# Side-chain swaps in a minibinder for an Rrf2 family regulator

The target was a bacterial Rrf2 family transcriptional regulator.

Target sequence: MSTVLKLSEAASIAFHAMLFVAENTDGPVSAKTIASALDVSEAHLAKVLQRLAGVGLLRSTRGPKGGFTLGKPAKKITLLDVYEAIEGALSSARCLFGTPICDRKQCIFGEILPEVSKRLREHMATKTLFQLAQ

Starting minibinder: ESEIMRKAREIAREYLKGVDVKSHVQNPGESFEFESRVVDVVVNELRKDFDLDSDDMFDIAELVTYLILAAA

The predicted pose of the binder on its target:
């Protein structure tokens, strides 16, 4: 399969969890509340939330009024930040087949993979949680 | 350290014994999937004897990350 974009269930949960937290500014949002809103198990969500907190996209606060808040302003959090926290660097695929064994100087598919990868990266790198939460 | 977290550490260490941890943490995506598998093992085993809440699950996930970093 092409490696233009890998989007796991974990990345999907991460995007929606981040958006949910960004939309709920009245204080920390509990893991239980997020899990209920997204209809996912608390165990799976906990690993996603832990990774997002570990990279500074979320802040965790413990106790009865604890939960999660954004780790930095929503205007400073891009879709790419969230994606890369879960999946790692967004790849720049140059071949549809993933392993270019073709020694051709010009790809038979033209420049479609580099063009799509560039446009996707540009979109994700500029679109913020603030823009999406409006 | 709570009894839950003490047992979580024991279960995680036993699971990681003999595992080539470094081969599973070559990039953030691979490390996330591997860490998630270890968390699943720990949580499933602990649930036999404990009722885990959200704070417990977050703490277990954090512990697993530290143990994997130490073993890599």
């Amino acid at each position: 399969m092409s490696t233009v974009l890998k989007l796991s269930e974990a990345a999907s949960i991460a995007f929606h969890a981040m958006l949910f937290v960004a939309e709920n500014t009245d204080g920390p949002v509990s893991a239980k509340t997020i899990a209920s809103a997204l209809d996912v198990s608390e165990a799976h969500l906990a690993k996603v939330l832990q990774r997002l907190a570990g990279v500074g996209l979320l802040r965790s606060t413990r106790g009865p009024k604890g939960g999660f808040t954004l780790g930095k302003p929503a205007k400073k959090i891009t879709l790419l930040d969230v994606y890369e926290a879960i999946e790692g660097a967004l790849s720049s695929a140059r071949c549809l087949f993933g392993t270019p064994i073709c020694d051709r100087k010009q790809c038979i598919f033209g420049e479609i993979l580099p063009e799509v990868s560039k446009r996707l990266r540009e979109h994700m790198a500029t679109k913020t949680l603030f823009q999406l939460a409006q | 350290e709570s009894e839950i977290m003490r047992k979580a550490r024991e279960i995680a260490r036993e699971y990681l014994k003999g595992v080539d941890v470094k081969s599973h943490v070559q990039n953030p995506g691979e490390s996330f999937e591997f860490e998630s598998r270890v968390v699943d093992v720990v949580v499933n085993e602990l649930r036999k004897d404990f009722d885990l809440d959200s704070d417990d699950m977050f703490d277990i996930a954090e512990l697993v990350t530290y143990l994997i970093l130490a073993a890599a």

All structures and binding outcomes described here were computed, and none was measured experimentally.

## Design 1: p.Met57Leu

Met57, in the binder's third helix, rested against target Glu42 and Ala43. Leucine there was predicted to improve binding, and this became the working design. Leu57 kept both contacts, so its less flexible side chain may have filled the same space at a lower entropic cost.

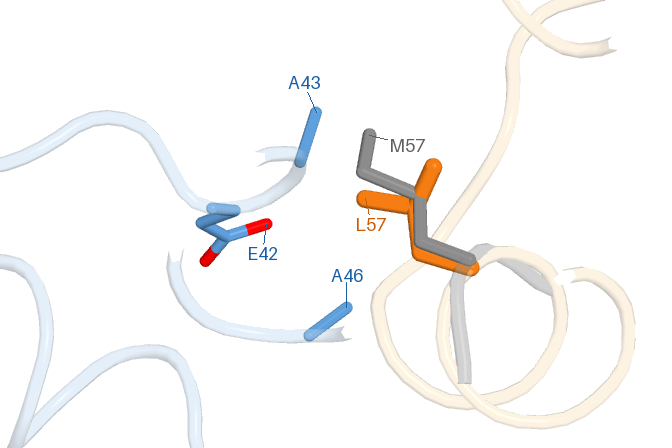
The p.Met57Leu swap near target Glu42, Ala43 and Ala46, with the old side chain gray, the new one orange and target residues blue. In every panel, a dashed line is a polar contact in that particular model; the description keeps to bonds found in a majority of the models.

## Design 2: p.Phe32Ile

Phe32, in the binder's second helix, nestled among target Ala10, Lys47, Val48, Arg51 and Ile86. Isoleucine was predicted to be neutral and was not kept. It reached the same residues, suggesting that aromaticity was dispensable. Binder Gly29 gained a backbone hydrogen bond to target Ile86, while binder Ser31 and Glu33 lost their links to target Arg51 and Lys6, respectively.

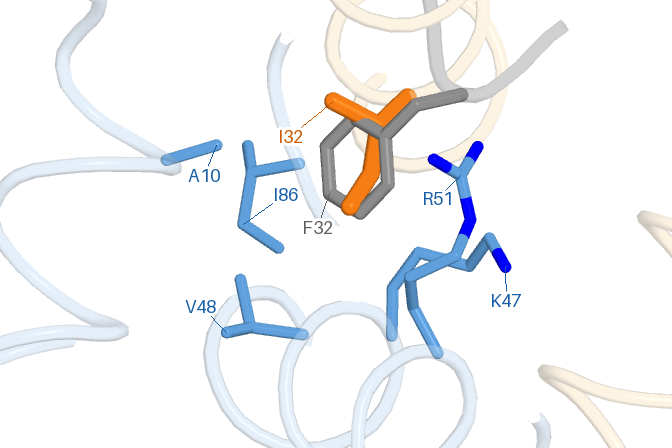
The p.Phe32Ile swap among target Ala10, Lys47, Val48, Arg51 and Ile86.

## Design 3: p.Asp55Pro + p.Thr65Ile

In the third helix, Asp55 touched target Arg62 and hydrogen-bonded to the backbone of target Gly63, while Thr65 hydrogen-bonded to target Lys47 and Gln50. The double swap scored far below the working design and was dropped. No reliable complex emerged. Neither new side chain could form those bonds, and proline may have distorted the helix, but their effects could not be separated.

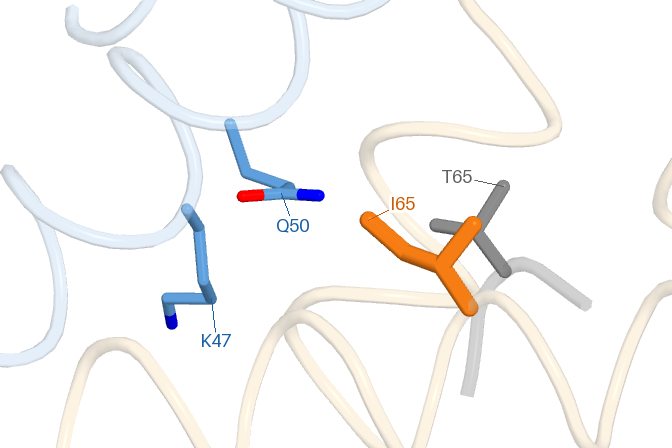
The p.Thr65Ile swap beside target Lys47 and Gln50.

## Design 4: p.Val39Ala

Val39, in the second helix, only grazed target Lys47. With alanine, the design was predicted to bind worse, so valine stayed. Ala39 grazed the same lysine, leaving the decline unexplained by target contacts.

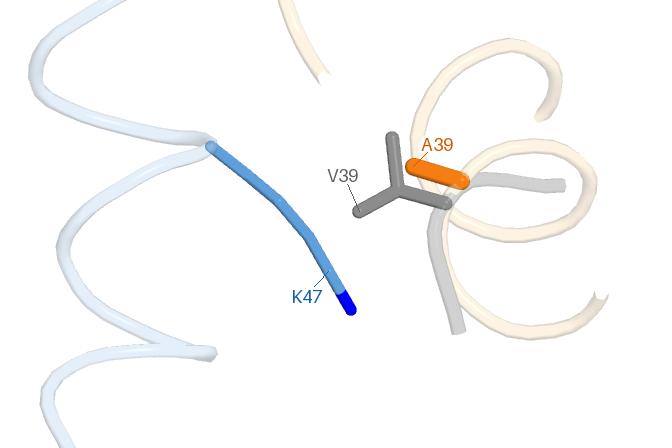
The p.Val39Ala swap near target Lys47.

## Design 5: p.Asp40Met

Asp40, also in the second helix, had no consistent contact with the target. Methionine was predicted to be beneficial and joined Leu57 in the working design. Met40 lay against target Ala43, whose methyl group probably suited a long nonpolar neighbour better than a short, charged one.

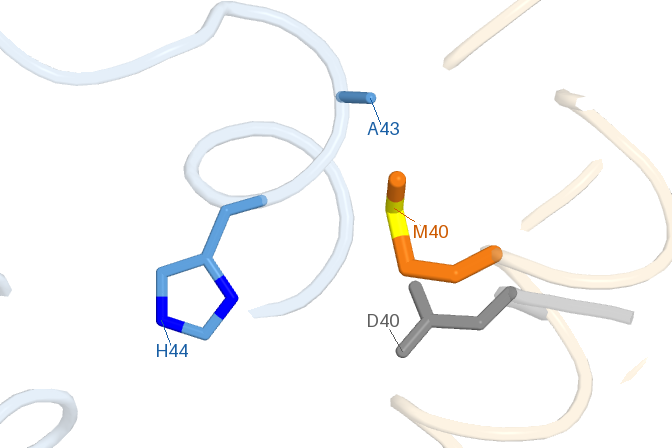
The p.Asp40Met swap beside target Ala43 and His44.

## Design 6: p.Glu62Gln

The binder's Glu62, in the third helix, leaned on target Gln50. Its amide counterpart scored level with the working design and was not adopted. Gln62 made the same contact, which apparently needed no negative charge.

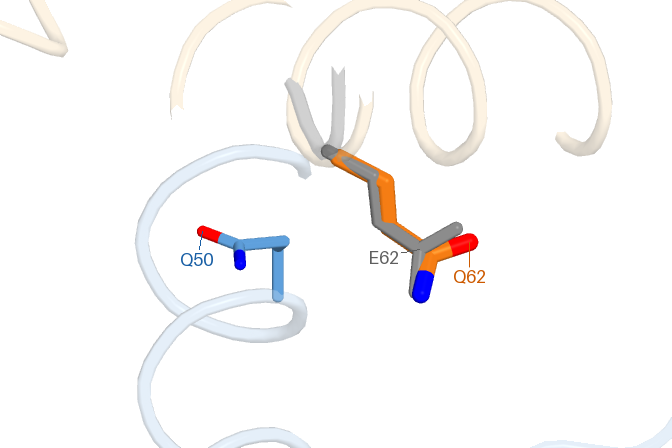
The p.Glu62Gln swap beside target Gln50.

## Design 7: p.Glu35Tyr + p.Arg47Trp

In the second helix, Glu35 lay against target Lys47 and formed salt bridges with it and target Arg51; the binder's Arg47 brushed target Ala43. Introducing two aromatic residues was predicted to impair binding severely, and both were discarded. The model could not place the binder with confidence. Removing the acid between two basic target residues was a plausible cause, although tryptophan may have contributed.

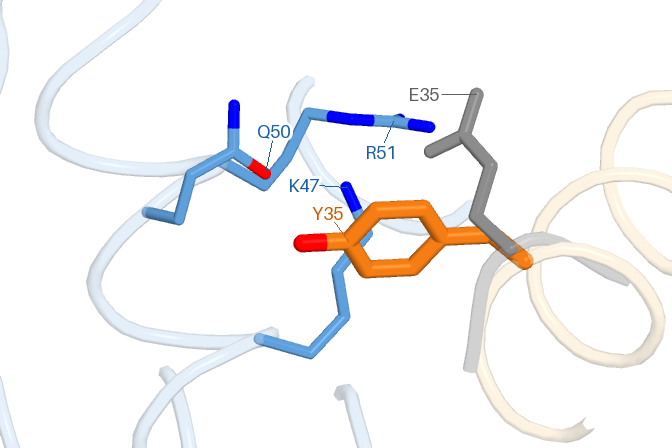
The p.Glu35Tyr swap, overlaid on the earlier design's pose, with target Lys47, Gln50 and Arg51.

## Design 8: p.Phe32Tyr + p.Phe58Tyr

Phe32 occupied its largely nonpolar site around target Val48, and Phe58, in the third helix, contacted target Gln50, Ala53, Ser60 and Phe68. The two-tyrosine design was less likely to bind, by the model, and was set aside. Tyr32 kept its neighbours, whereas Tyr58 lost target Ala53 and Ser60 and gained Leu49. Binder Met40 also reached target His44. A hydroxyl group may have been costly to accommodate at either site.

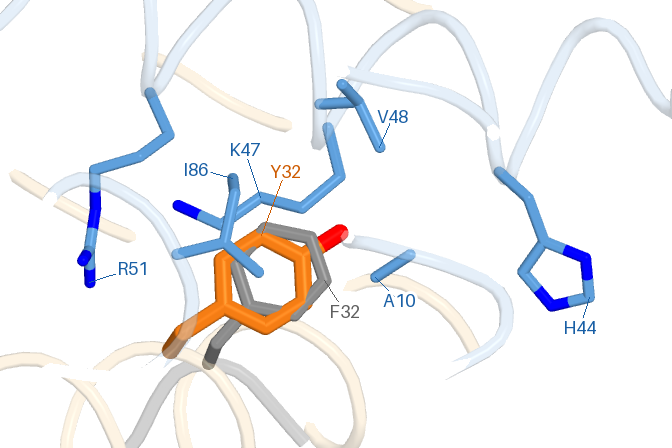
The p.Phe32Tyr swap among target Ala10, His44, Lys47, Val48, Arg51 and Ile86.

## Design 9: p.Val38Ile + p.Glu62Gln

Val38, in the second helix, had no regular target partner, and Glu62 touched target Gln50. Together these swaps left predicted binding about the same, and the working design stood. Ile38 remained out of steady contact, Gln62 only skimmed Gln50, and binder Met40 touched target His44. Both conservative changes seemed too peripheral to matter.

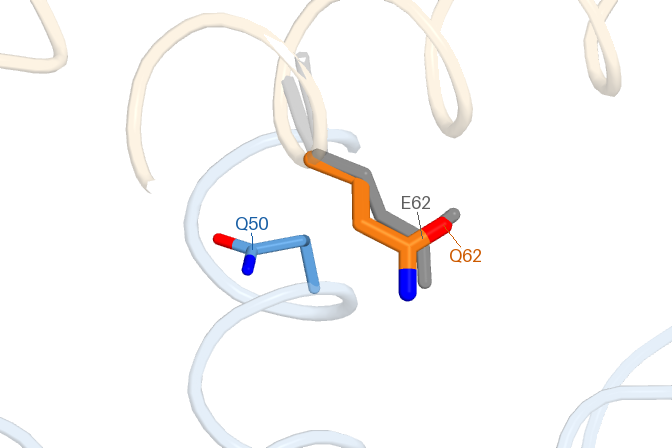
The p.Glu62Gln swap next to target Gln50.

## Design 10: p.Phe32Trp

Phe32, bounded by target Ala10, Lys47, Val48, Arg51 and Ile86, was exchanged for tryptophan. The swap was predicted to be strongly deleterious and was rejected. Trp32 retained those neighbours, and binder Met40 and Val43 gained contacts with target His44 and Ala43, respectively. Binder Ser31 and Glu33 lost their polar links, but that had also happened with isoleucine at no evident cost. The bulk of the indole ring was therefore the likelier problem.

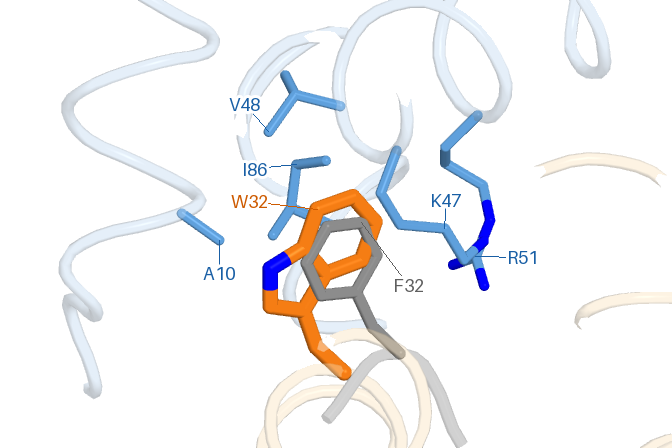
The p.Phe32Trp swap among target Ala10, Lys47, Val48, Arg51 and Ile86.

## Design 11: p.Ser54Lys

Ser54, in the third helix, hydrogen-bonded to target Glu42. The lysine version scored below the working design, so serine remained. Instead of pairing with Glu42, Lys54 bonded to the backbone of target Gly63. It was probably too long to reproduce serine's close contact, despite its complementary charge.

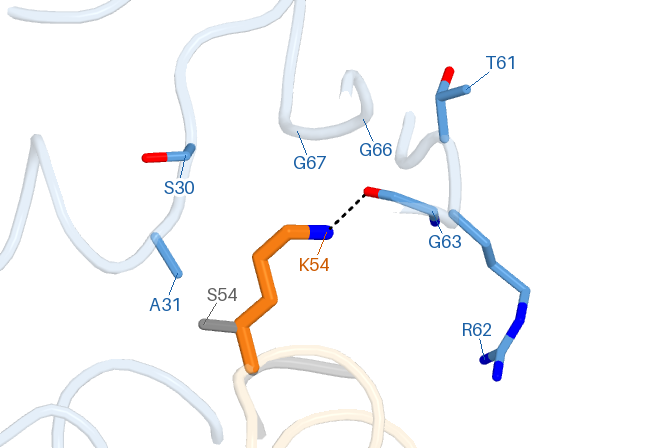
The p.Ser54Lys swap near target Ser30, Ala31, Thr61, Arg62, Gly63, Gly66 and Gly67.

## Design 12: p.Thr65Ala

Thr65 formed hydrogen bonds with target Lys47 and Gln50. Trimming it to alanine was predicted to be neutral, and threonine was retained. Ala65 made only glancing contact with either residue, so those bonds apparently added little, perhaps because water could replace them. Their loss alone was thus unlikely to explain design 3.

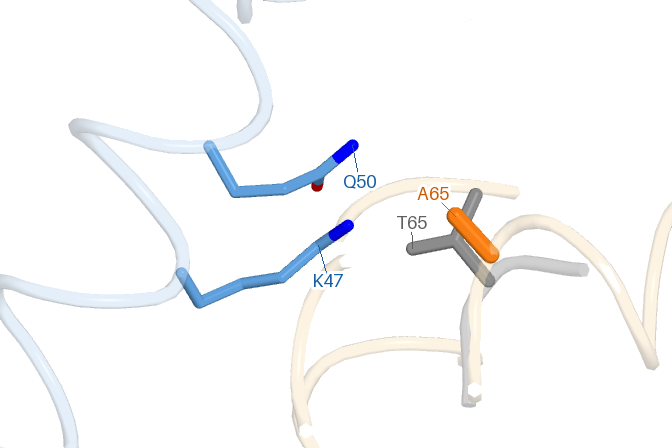
The p.Thr65Ala swap beside target Lys47 and Gln50.

## Design 13: p.Ser36Leu + p.Glu62Gln

Ser36, in the second helix, made marginal contact with target Lys47, while Glu62 lay on target Gln50. The combination was predicted to bind better, and both swaps entered the working design. Leu36 settled against target His44 and Lys47, and Gln62 stayed on Gln50. Binder Gly29 gained a backbone hydrogen bond to target Ile86, and binder Glu33 lost its salt bridge to target Lys6. Because p.Glu62Gln alone had been neutral, the gain probably came from leucine covering the histidine ring and the lysine's hydrocarbon stem.

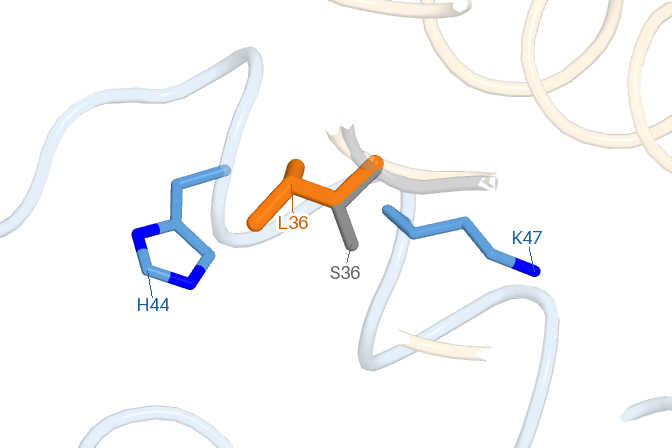
The p.Ser36Leu swap against target His44 and Lys47.

## Design 14: p.Gly29Arg

Gly29, early in the second helix, shared a backbone hydrogen bond with target Ile86. Arginine scored about the same and was not carried forward. It preserved that bond and added packing and a salt bridge with target Glu87. The cost of ordering and desolvating a long charged side chain may have offset the benefit.

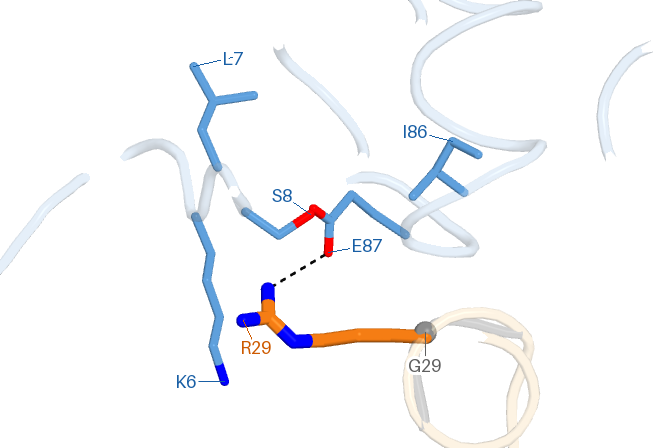
The p.Gly29Arg swap near target Lys6, Leu7, Ser8, Ile86 and Glu87.

## Design 15: p.Glu35Asp

Glu35 bridged target Lys47 and Arg51. Shortening it by one methylene group made the design much less likely to bind, by the model, and glutamate was kept. Asp35 preserved both salt bridges, but binder Pro28 and Ser31 lost their hydrogen bonds to target Arg51, and binder Gly29 lost its bond to target Ile86. The shorter acid may have pulled the arginine or the binder's helix out of position.

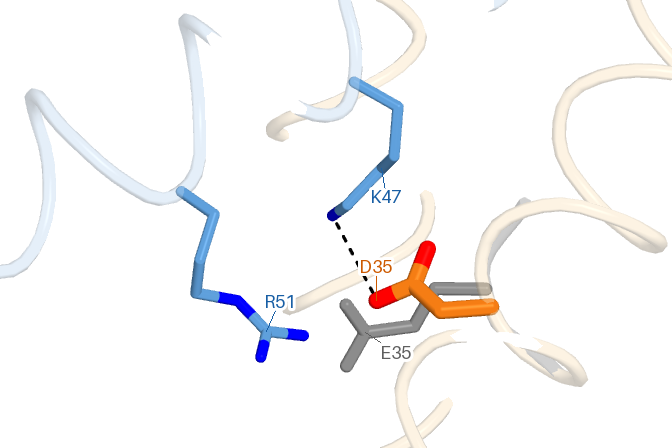
The p.Glu35Asp swap with target Lys47 and Arg51.

## Design 16: p.Glu35Phe + p.Gln62Glu

This design replaced Glu35, the partner of target Lys47 and Arg51, and reverted Gln62, which touched target Gln50. It scored far below the working design and was abandoned. No dependable binding arrangement was found. Since glutamate and glutamine had earlier been interchangeable at binder position 62, suspicion fell on Phe35, which could form neither salt bridge.

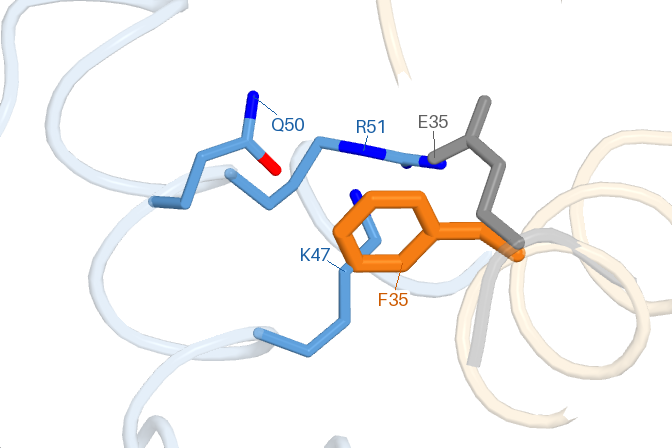
The p.Glu35Phe swap, overlaid on the earlier design's pose, with target Lys47, Gln50 and Arg51.

## Design 17: p.Ala61Val

Ala61, in the third helix, sat against target Lys47 and Gln50. Valine was predicted to impair binding, so alanine stayed. Val61 additionally reached target Ala46, and binder Gln62 gained a hydrogen bond to target Gln50. However, binder Phe58 lost target Ala53 and binder Thr65 lost its bond to Gln50, suggesting that the branched side chain had nudged the helices apart.

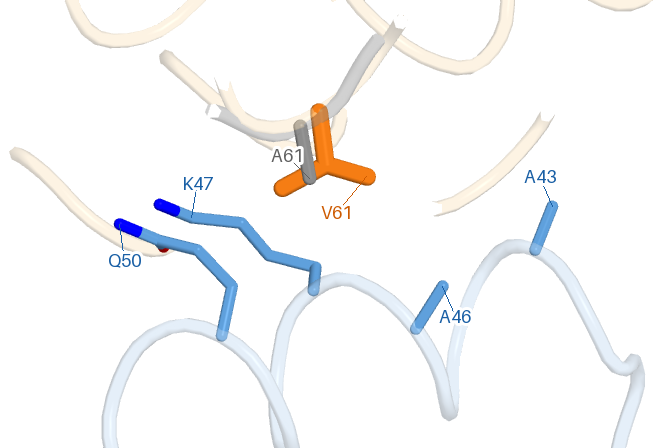
The p.Ala61Val swap beside target Ala43, Ala46, Lys47 and Gln50.

## Design 18: p.Glu35Pro

Glu35, still paired with target Lys47 and Arg51, was changed to proline. This was predicted to be highly deleterious and was not retained. The binder's position on the target became uncertain. Proline removed the charge and may also have kinked the second helix.

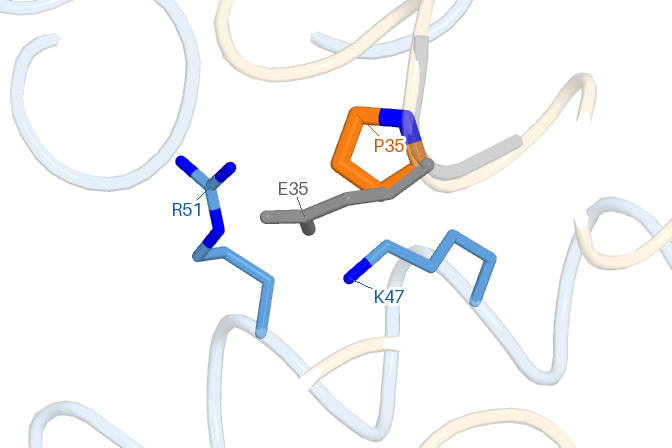
The p.Glu35Pro swap, overlaid on the earlier design's pose, with target Lys47 and Arg51.

## The resulting binder

The best was design 13, carrying p.Ser36Leu + p.Asp40Met + p.Met57Leu + p.Glu62Gln. It was predicted to bind far better than the starting design, with a confidently modelled interface.

Final minibinder: ESEIMRKAREIAREYLKGVDVKSHVQNPGESFEFELRVVMVVVNELRKDFDLDSDDLFDIAQLVTYLILAAA

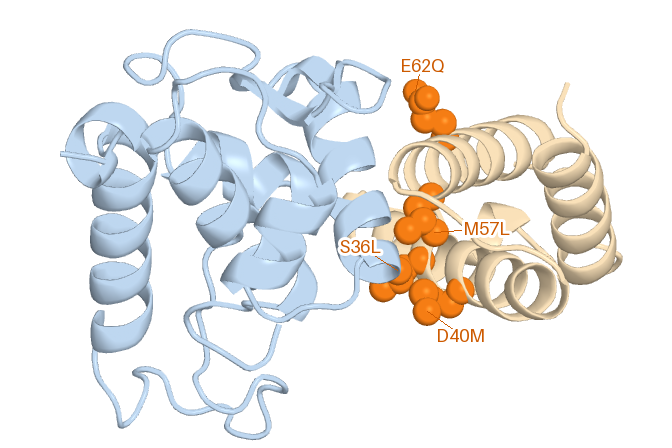
The whole final complex, with the target pale blue, the binder pale orange and side chains differing from the start as orange spheres.

## What the predictions favored

The interface centred on the target helix running through Glu42 to Ala53. Opposite its Lys47 and Arg51, the predictions favored glutamate at binder position 35, where both charge and reach appeared important. Nearby, position 32 suited a moderately sized hydrophobic residue, phenylalanine or isoleucine. Nonpolar side chains were also preferred around target Glu42, Ala43 and His44, as supplied by binder Leu36, Met40 and Leu57.

Elsewhere on the binder, the predictions favored small residues at Ser54 and Ala61 and retention of Val39. Phe58 and Asp55 made several contacts but were never changed alone, while positions 29, 38, 62 and 65 tolerated at least one alternative. The changes to avoid were replacing Glu35, even with aspartate, placing tryptophan at 32, putting tyrosine at both 32 and 58, and enlarging 54 or 61. Extra contacts did not reliably improve predicted binding, particularly when existing ones were displaced.